Side-chain swaps in a nanobody against an SRPBCC domain protein

The target was an SRPBCC domain-containing protein from Actinomycetota: MNTTTITPTTTTDFRSTKSFVAAPDAVFSALTDIDALTGWWTPAAGGAHAGETLRFLMGDQEVVMRVDEADRPSRVRWIVLVCEPASDWVGTSITFELEPVGSGTELRFHHHGLHPDLECFENCQAGWTHFLASLVDYVDRGAGSPNPPAERFAAWRAEHAAH

The starting nanobody, numbered sequentially along its chain: QVQLQESGGGLVQAGGSLRLSCAASGNVSGIGYMGWYRQAPGKEREFVAGILYFITSHADSVKGRFTISRDNAKNTVYLQMNSLKPEDTAVYYCAAHDVDIGEDYWGQGTQVTVSS

Predicted complex (target, then binder):
Amino acid sequence: MNTTTITPTTTTDFRSTKSFVAAPDAVFSALTDIDALTGWWTPAAGGAHAGETLRFLMGDQEVVMRVDEADRPSRVRWIVLVCEPASDWVGTSITFELEPVGSGTELRFHHHGLHPDLECFENCQAGWTHFLASLVDYVDRGAGSPNPPAERFAAWRAEHAAH
Amino acid sequence: QVQLQESGGGLVQAGGSLRLSCAASGNVSGIGYMGWYRQAPGKEREFVAGILYFITSHADSVKGRFTISRDNAKNTVYLQMNSLKPEDTAVYYCAAHDVDIGEDYWGQGTQVTVSS
């Protein structure tokens, strides 16, 4: 019987809902512009249009996505091809669904395949929680809290070591 | 307030391995970053490896030999050090950063000595 065991349905994957003051088109642009991705998540390169390969540098490790869908202004889907920091991500997919709410936007985020049973789950959940908040700040307030490049992060930490 | 406790240091022959641990206690809910730094005699403290959530970074001098990992249930970060060289001899410090309040924390350090 159901005793707190989570079934393998979409309700067991990591999900998050975020509200934006900005309209869906502005949020969509932040998901599909390499400079924007760098500004709220982590250094990005490649292409973010449907069918293209999107690349991220996470510290000293690579993440590679196929952009499976990019339907302006309502939906973006990435399929994870390579993820050196979290191999459990490979073969999973990430969807951003945007709905207008008044003049603003509601984002429904879903990382399909990121289950609580995965070794990386706690760290990945914490990371997404931080970076989705960063996305809201980027779009609505003009600046996110992205992961800086490895050498800049290391230099920042070294500068604070003397204090 | 967060306290960091390192362990696992010691004396090892070149080519050997050690595993350092750093346990965080106290108000750890905002700790997003944890990392390892080292300071050899007469040198400045230098970055070794760090982890921000699941994103890891390693200094070039240790890539392929050292691996950082984190156990959030224990609020503990680890540094697996393989293929140790005399140049790795240093005091190793654990550091943490609370991303919510912007505070930095440092451990007392653990000595690693690699003999040839």

Every structure and every effect on binding here was computed, not measured.

We began with Y33I+F54Y. The binder's Tyr33, in CDR1, lay against the target's Phe153 and Arg157, while Phe54, in CDR2, sat among the target's Met58, Pro85, Trp89, Asn123 and Cys124. The prediction was a setback. The variant had no reliable placement on the target, and neither swap could be blamed individually.

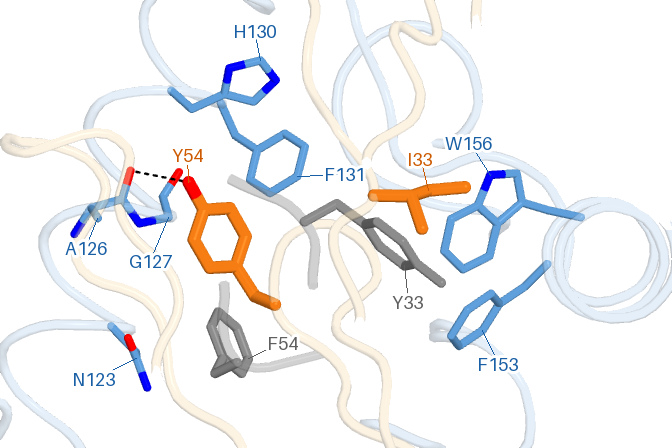
Y33I+F54Y near the target's Asn123, His130, Phe153 and Trp156, with old side chains gray, new ones orange and target residues blue. Each close-up shows one of several predicted models, with close polar atoms joined by dashes; the description keeps to bonds found in a majority of the models.

Round two, Y33P+F54K, replaced the same aromatic residues and their contacts. The outcome was a large loss of predicted binding, again without a trustworthy pose. Proline can strain a backbone, and lysine would bring a charge into largely nonpolar surroundings, so either might have contributed.

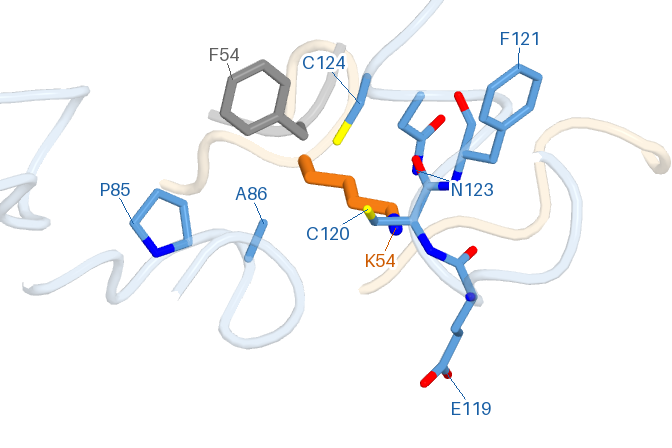
F54K laid onto the earlier design's pose, near the target's Pro85, Asn123 and Cys124.

Next came Y33L+I55V, pairing a swap at Tyr33 with one at CDR2's Ile55, which nestled against the target's Met58, Phe131 and Asn147. Predicted affinity diminished. Both side chains had become smaller, but the binding geometry was too uncertain to show which mattered.

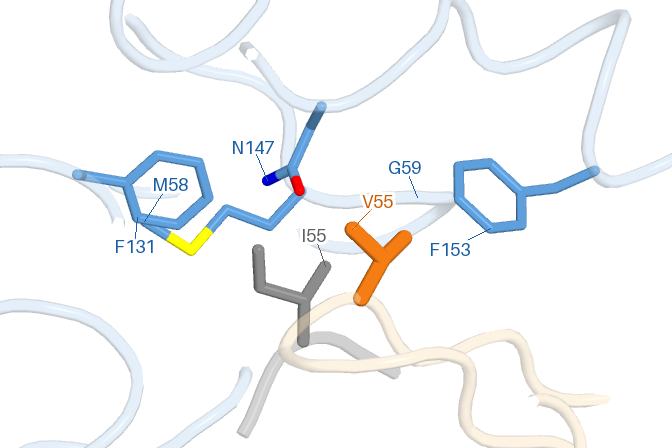
I55V with the target's Met58, Phe131 and Asn147.

Round four tried Y33L alone, replacing the ring that rested on the target's Phe153 and Arg157. This swap was classed as reducing computed affinity. No dependable pose emerged to explain why, but leucine here was evidently unfavorable even with Ile55 intact.

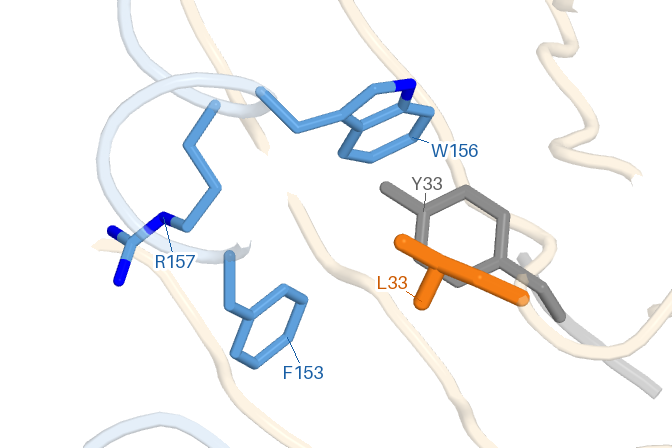
Y33L with the target's Phe153, Trp156 and Arg157.

With S57G we returned to CDR2, where Ser57 only grazed the target's Gly59, Asp60 and Ala150. Modelled binding was weakened, and the pose was uncertain. Glycine may have loosened the neighboring backbone, through which the binder's Thr56 and His58 hydrogen-bonded to the target's Asp60.

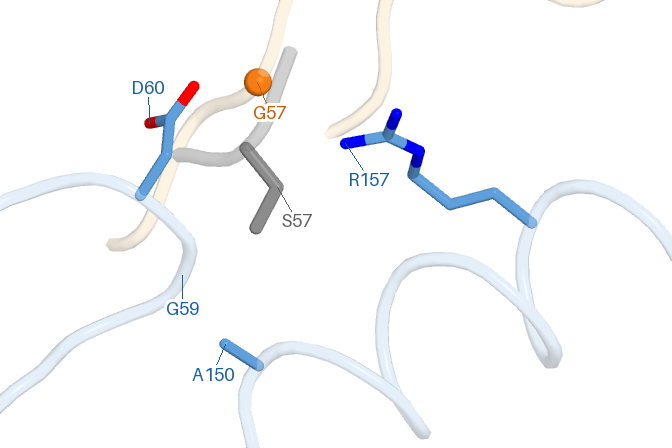
S57G with the target's Gly59, Asp60 and Ala150.

Round six, S57T, added a methyl group to that same lightly touching serine. The nanobody became a weaker predicted binder, with no settled pose. Keeping the hydroxyl was not enough; perhaps threonine's branching suited the local backbone poorly.

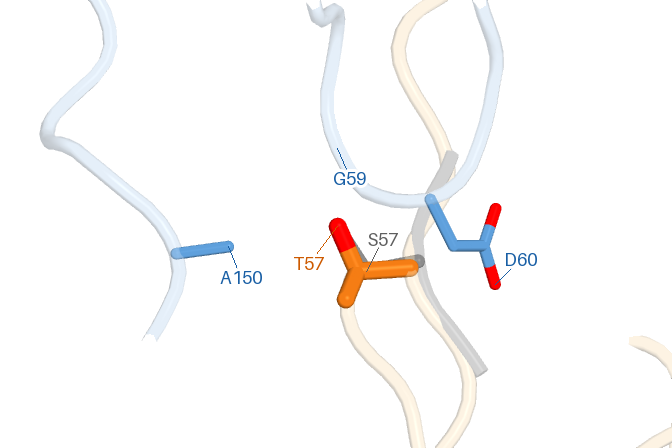
S57T beside the target's Gly59, Asp60 and Ala150.

Then came A95Y, at the base of CDR3, where Ala95 had no lasting contact with the target. This was a computed setback. The variant could not be placed reliably, though one possibility is that the bulky ring crowded the nanobody's own structure.

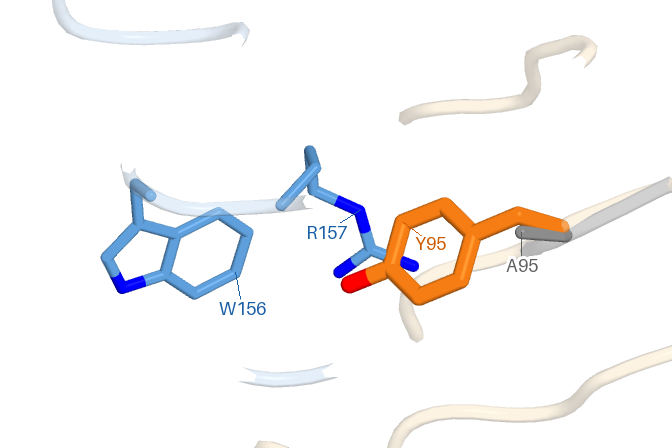
A95Y laid onto the earlier design's pose, near the target's Trp156 and Arg157.

Round eight was F54G+S57N, removing the ring beside the target's Met58 and Trp89 and replacing the serine that skimmed Gly59, Asp60 and Ala150. The outcome was no real change in predicted binding. Gly54 merely brushed the target's Gln61 and Asn123, and the binder's Ile55 lost Phe131 and Asn147, but Asn57 now rested on Gly59 and Ala150. That packing may have offset the losses, though neither swap was tried alone. We kept the starting design.

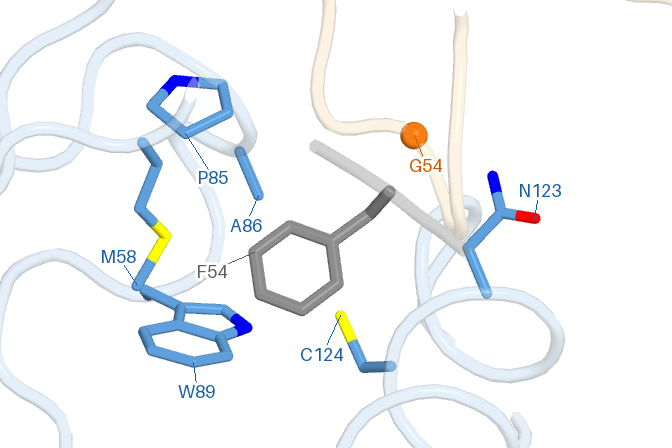
F54G with the target's Met58, Pro85, Trp89, Asn123 and Cys124.

In T56Q+A95Y, the swap at the noncontacting Ala95 joined one at CDR2's Thr56, which hydrogen-bonded to the target's Gln61 and, backbone to backbone, to Asp60. Computed affinity fell, and no credible pose was found. Since A95Y had been unfavorable alone, this said little about glutamine.

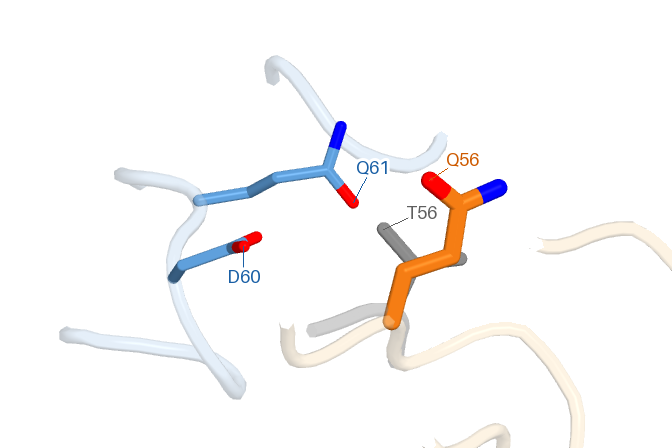
T56Q with the target's Asp60 and Gln61.

Round ten was L52F+V99F. Leu52, in CDR2, only just reached the target's Asn147 and Phe153, and Val99, in CDR3, made no consistent contact. The pair was predicted to enhance affinity. Phe52 packed against the target's His130, Phe131, Asn147 and Pro148, and Phe99 against His130 and Ser145. The larger rings probably covered surface that the smaller side chains had left open, although their shares could not be separated. Both were carried forward in the best design so far.

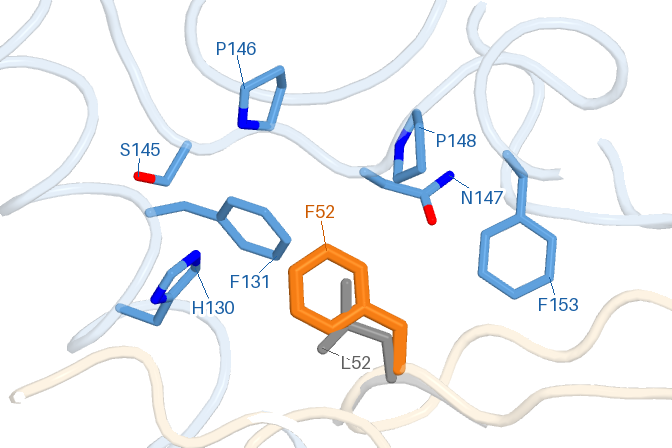
L52F with the target's His130, Phe131, Asn147 and Pro148.

On that background we tried F54Y, adding a hydroxyl to the ring that lay among the target's Met58, Pro85, Trp89, Asn123 and Cys124. Predicted binding improved. Tyr54 hydrogen-bonded to the target's Trp41 and kept most of the packing, trading Pro85 for Gly127. The pose shifted too, bringing the binder's Asn72 against Glu122 and His97 against Phe153. The hydroxyl likely helped by finding a polar partner in a mostly nonpolar pocket. Round one's loss might therefore have come from Y33I, or from the different background. Tyr54 stayed.

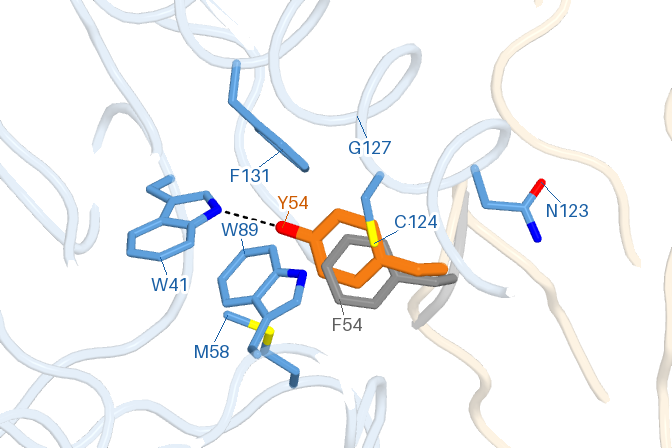
F54Y with the target's Trp41, Met58, Trp89, Asn123 and Cys124.

Round twelve, I55V, trimmed a carbon from the isoleucine touching the target's Met58, Phe131 and Asn147. The nanobody became a far weaker predicted binder than the best design so far. Without a reliable pose the reason remained a guess, but valine may be too short to fill that space, which would also fit round three.

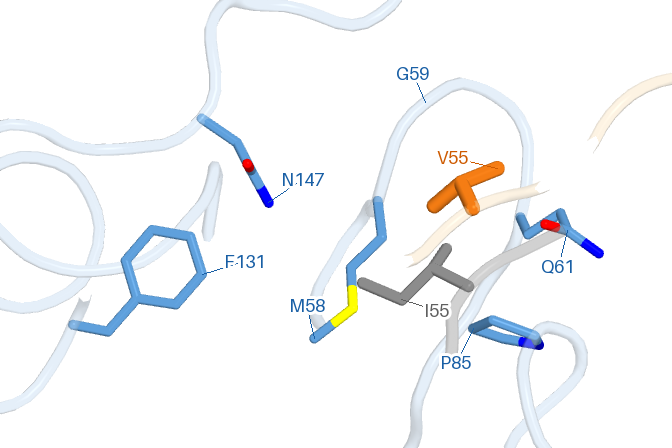
I55V near the target's Met58, Gly59, Phe131 and Asn147.

Next was D104Y in CDR3. Asp104 had originally touched the target's His160, but by now it formed a salt bridge with Arg152. The prediction was a large setback. Tyr104 found no stable partner, and the pose moved: the binder's Tyr33 and His97 left Phe153, and Phe52 left Pro149. Losing the charge pair plausibly unsettled this side of the interface.

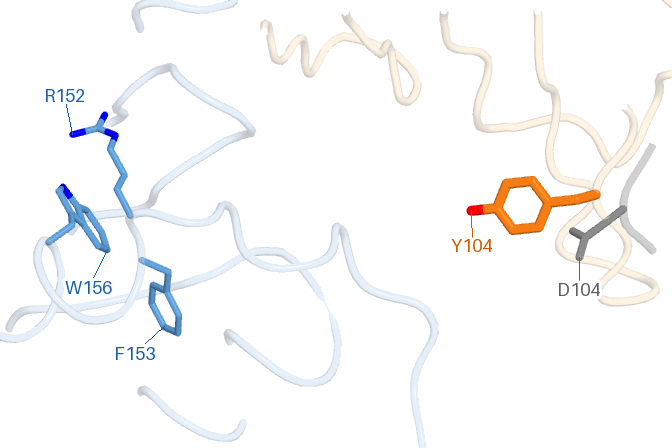
D104Y with the target's Arg152, Phe153 and Trp156.

Round fourteen, G102Y, put a ring on a CDR3 glycine that had only fleeting contact with the target's Arg152. The outcome was essentially no change in computed binding. Tyr102 did no more than graze the target's Ser145, so its bulk apparently added little useful packing. The swap was not kept.

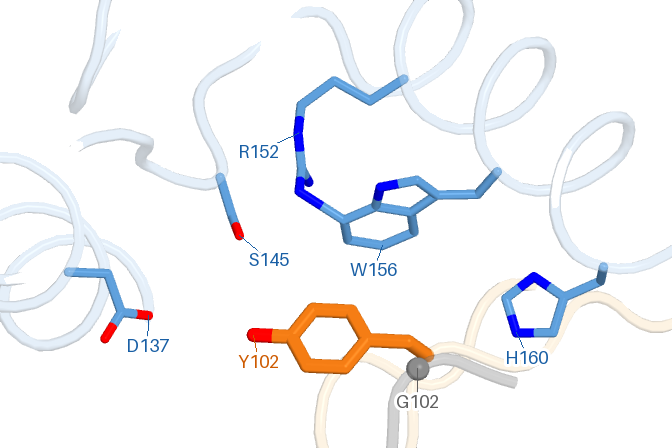
G102Y with the target's Ser145 and Arg152.

We then revisited Y33L in the best design so far, where Tyr33 leaned on the target's Phe153. Predicted affinity dropped sharply. Leu33 touched Phe153 and Trp156, and the binder shifted, setting Tyr37 against the target's Ala161, Phe47 against Arg157 and Phe52 against Pro148. Meanwhile Phe52 lost Pro149, Lys63 lost Asp60, and His97 lost Phe153. Leucine may have drawn the binder into a less favorable orientation, despite the new contacts.

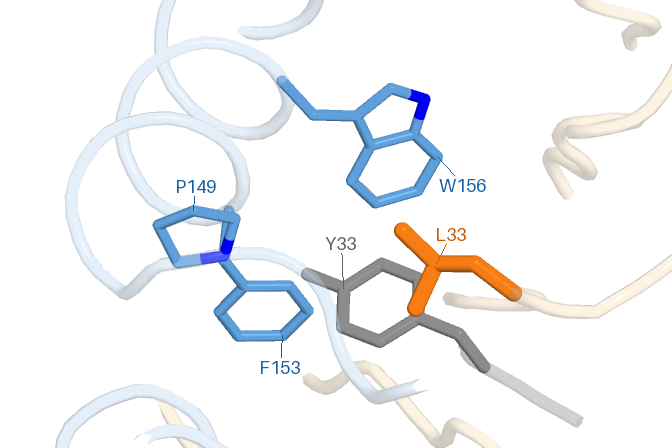
Y33L with the target's Pro149, Phe153 and Trp156.

Round sixteen, Y33R, replaced that same tyrosine on the target's Phe153 with a long, charged side chain. This swap was predicted to enhance affinity, and we kept it. Arg33 only brushed the target's Pro146 and Pro148. As the pose shifted, the binder's Phe52 exchanged Pro149 for Pro146, His97 left Phe153, and Lys63 came near the similarly charged Arg152. These contacts did not explain the gain, though they suggested that packing on Phe153 was dispensable.

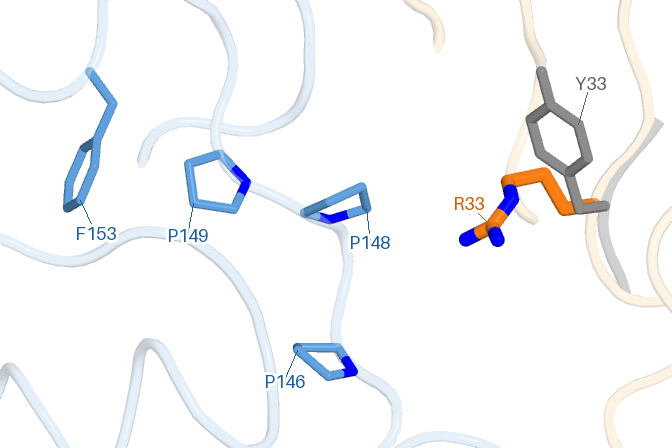
Y33R with the target's Pro146, Pro148, Pro149 and Phe153.

The overall best design thus carried Y33R+L52F+F54Y+V99F. It was predicted to bind far better than the starting nanobody, and its modelled interface was well defined.

Its sequence was: QVQLQESGGGLVQAGGSLRLSCAASGNVSGIGRMGWYRQAPGKEREFVAGIFYYITSHADSVKGRFTISRDNAKNTVYLQMNSLKPEDTAVYYCAAHDFDIGEDYWGQGTQVTVSS

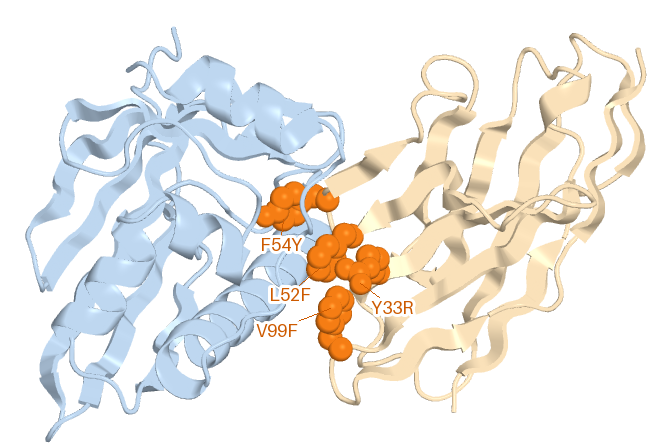
The final complex, with the target pale blue, the binder pale orange and side chains that differ from the start as orange spheres.

So what did this target want? The predictions favored an interface carried mainly by CDR2. Aromatic rings at binder positions 52 and 53, joined by Phe99 from CDR3, gathered around the target's His130, with Phe52 also reaching Phe131, Pro146 and Asn147. Position 54 did best with tyrosine, packing by Met58 and Trp89 while hydrogen-bonding to Trp41, and position 55 favored isoleucine against Met58 and Phe131. Polar contacts completed the site: the binder's Thr56 and His58 hydrogen-bonded to the target's Asp60, Lys63 formed a salt bridge with it, and Asn72 hydrogen-bonded to Asn123. Position 33 favored arginine, for reasons that stayed unclear.

The predictions argued against leucine at binder position 33, valine at 55, glycine or threonine at 57, and tyrosine at 95 or in place of Asp104, although that aspartate's salt bridge was not among the final contacts. Added bulk tended to pay where it packed against the target, and even a very conservative swap within CDR2 could cost predicted binding.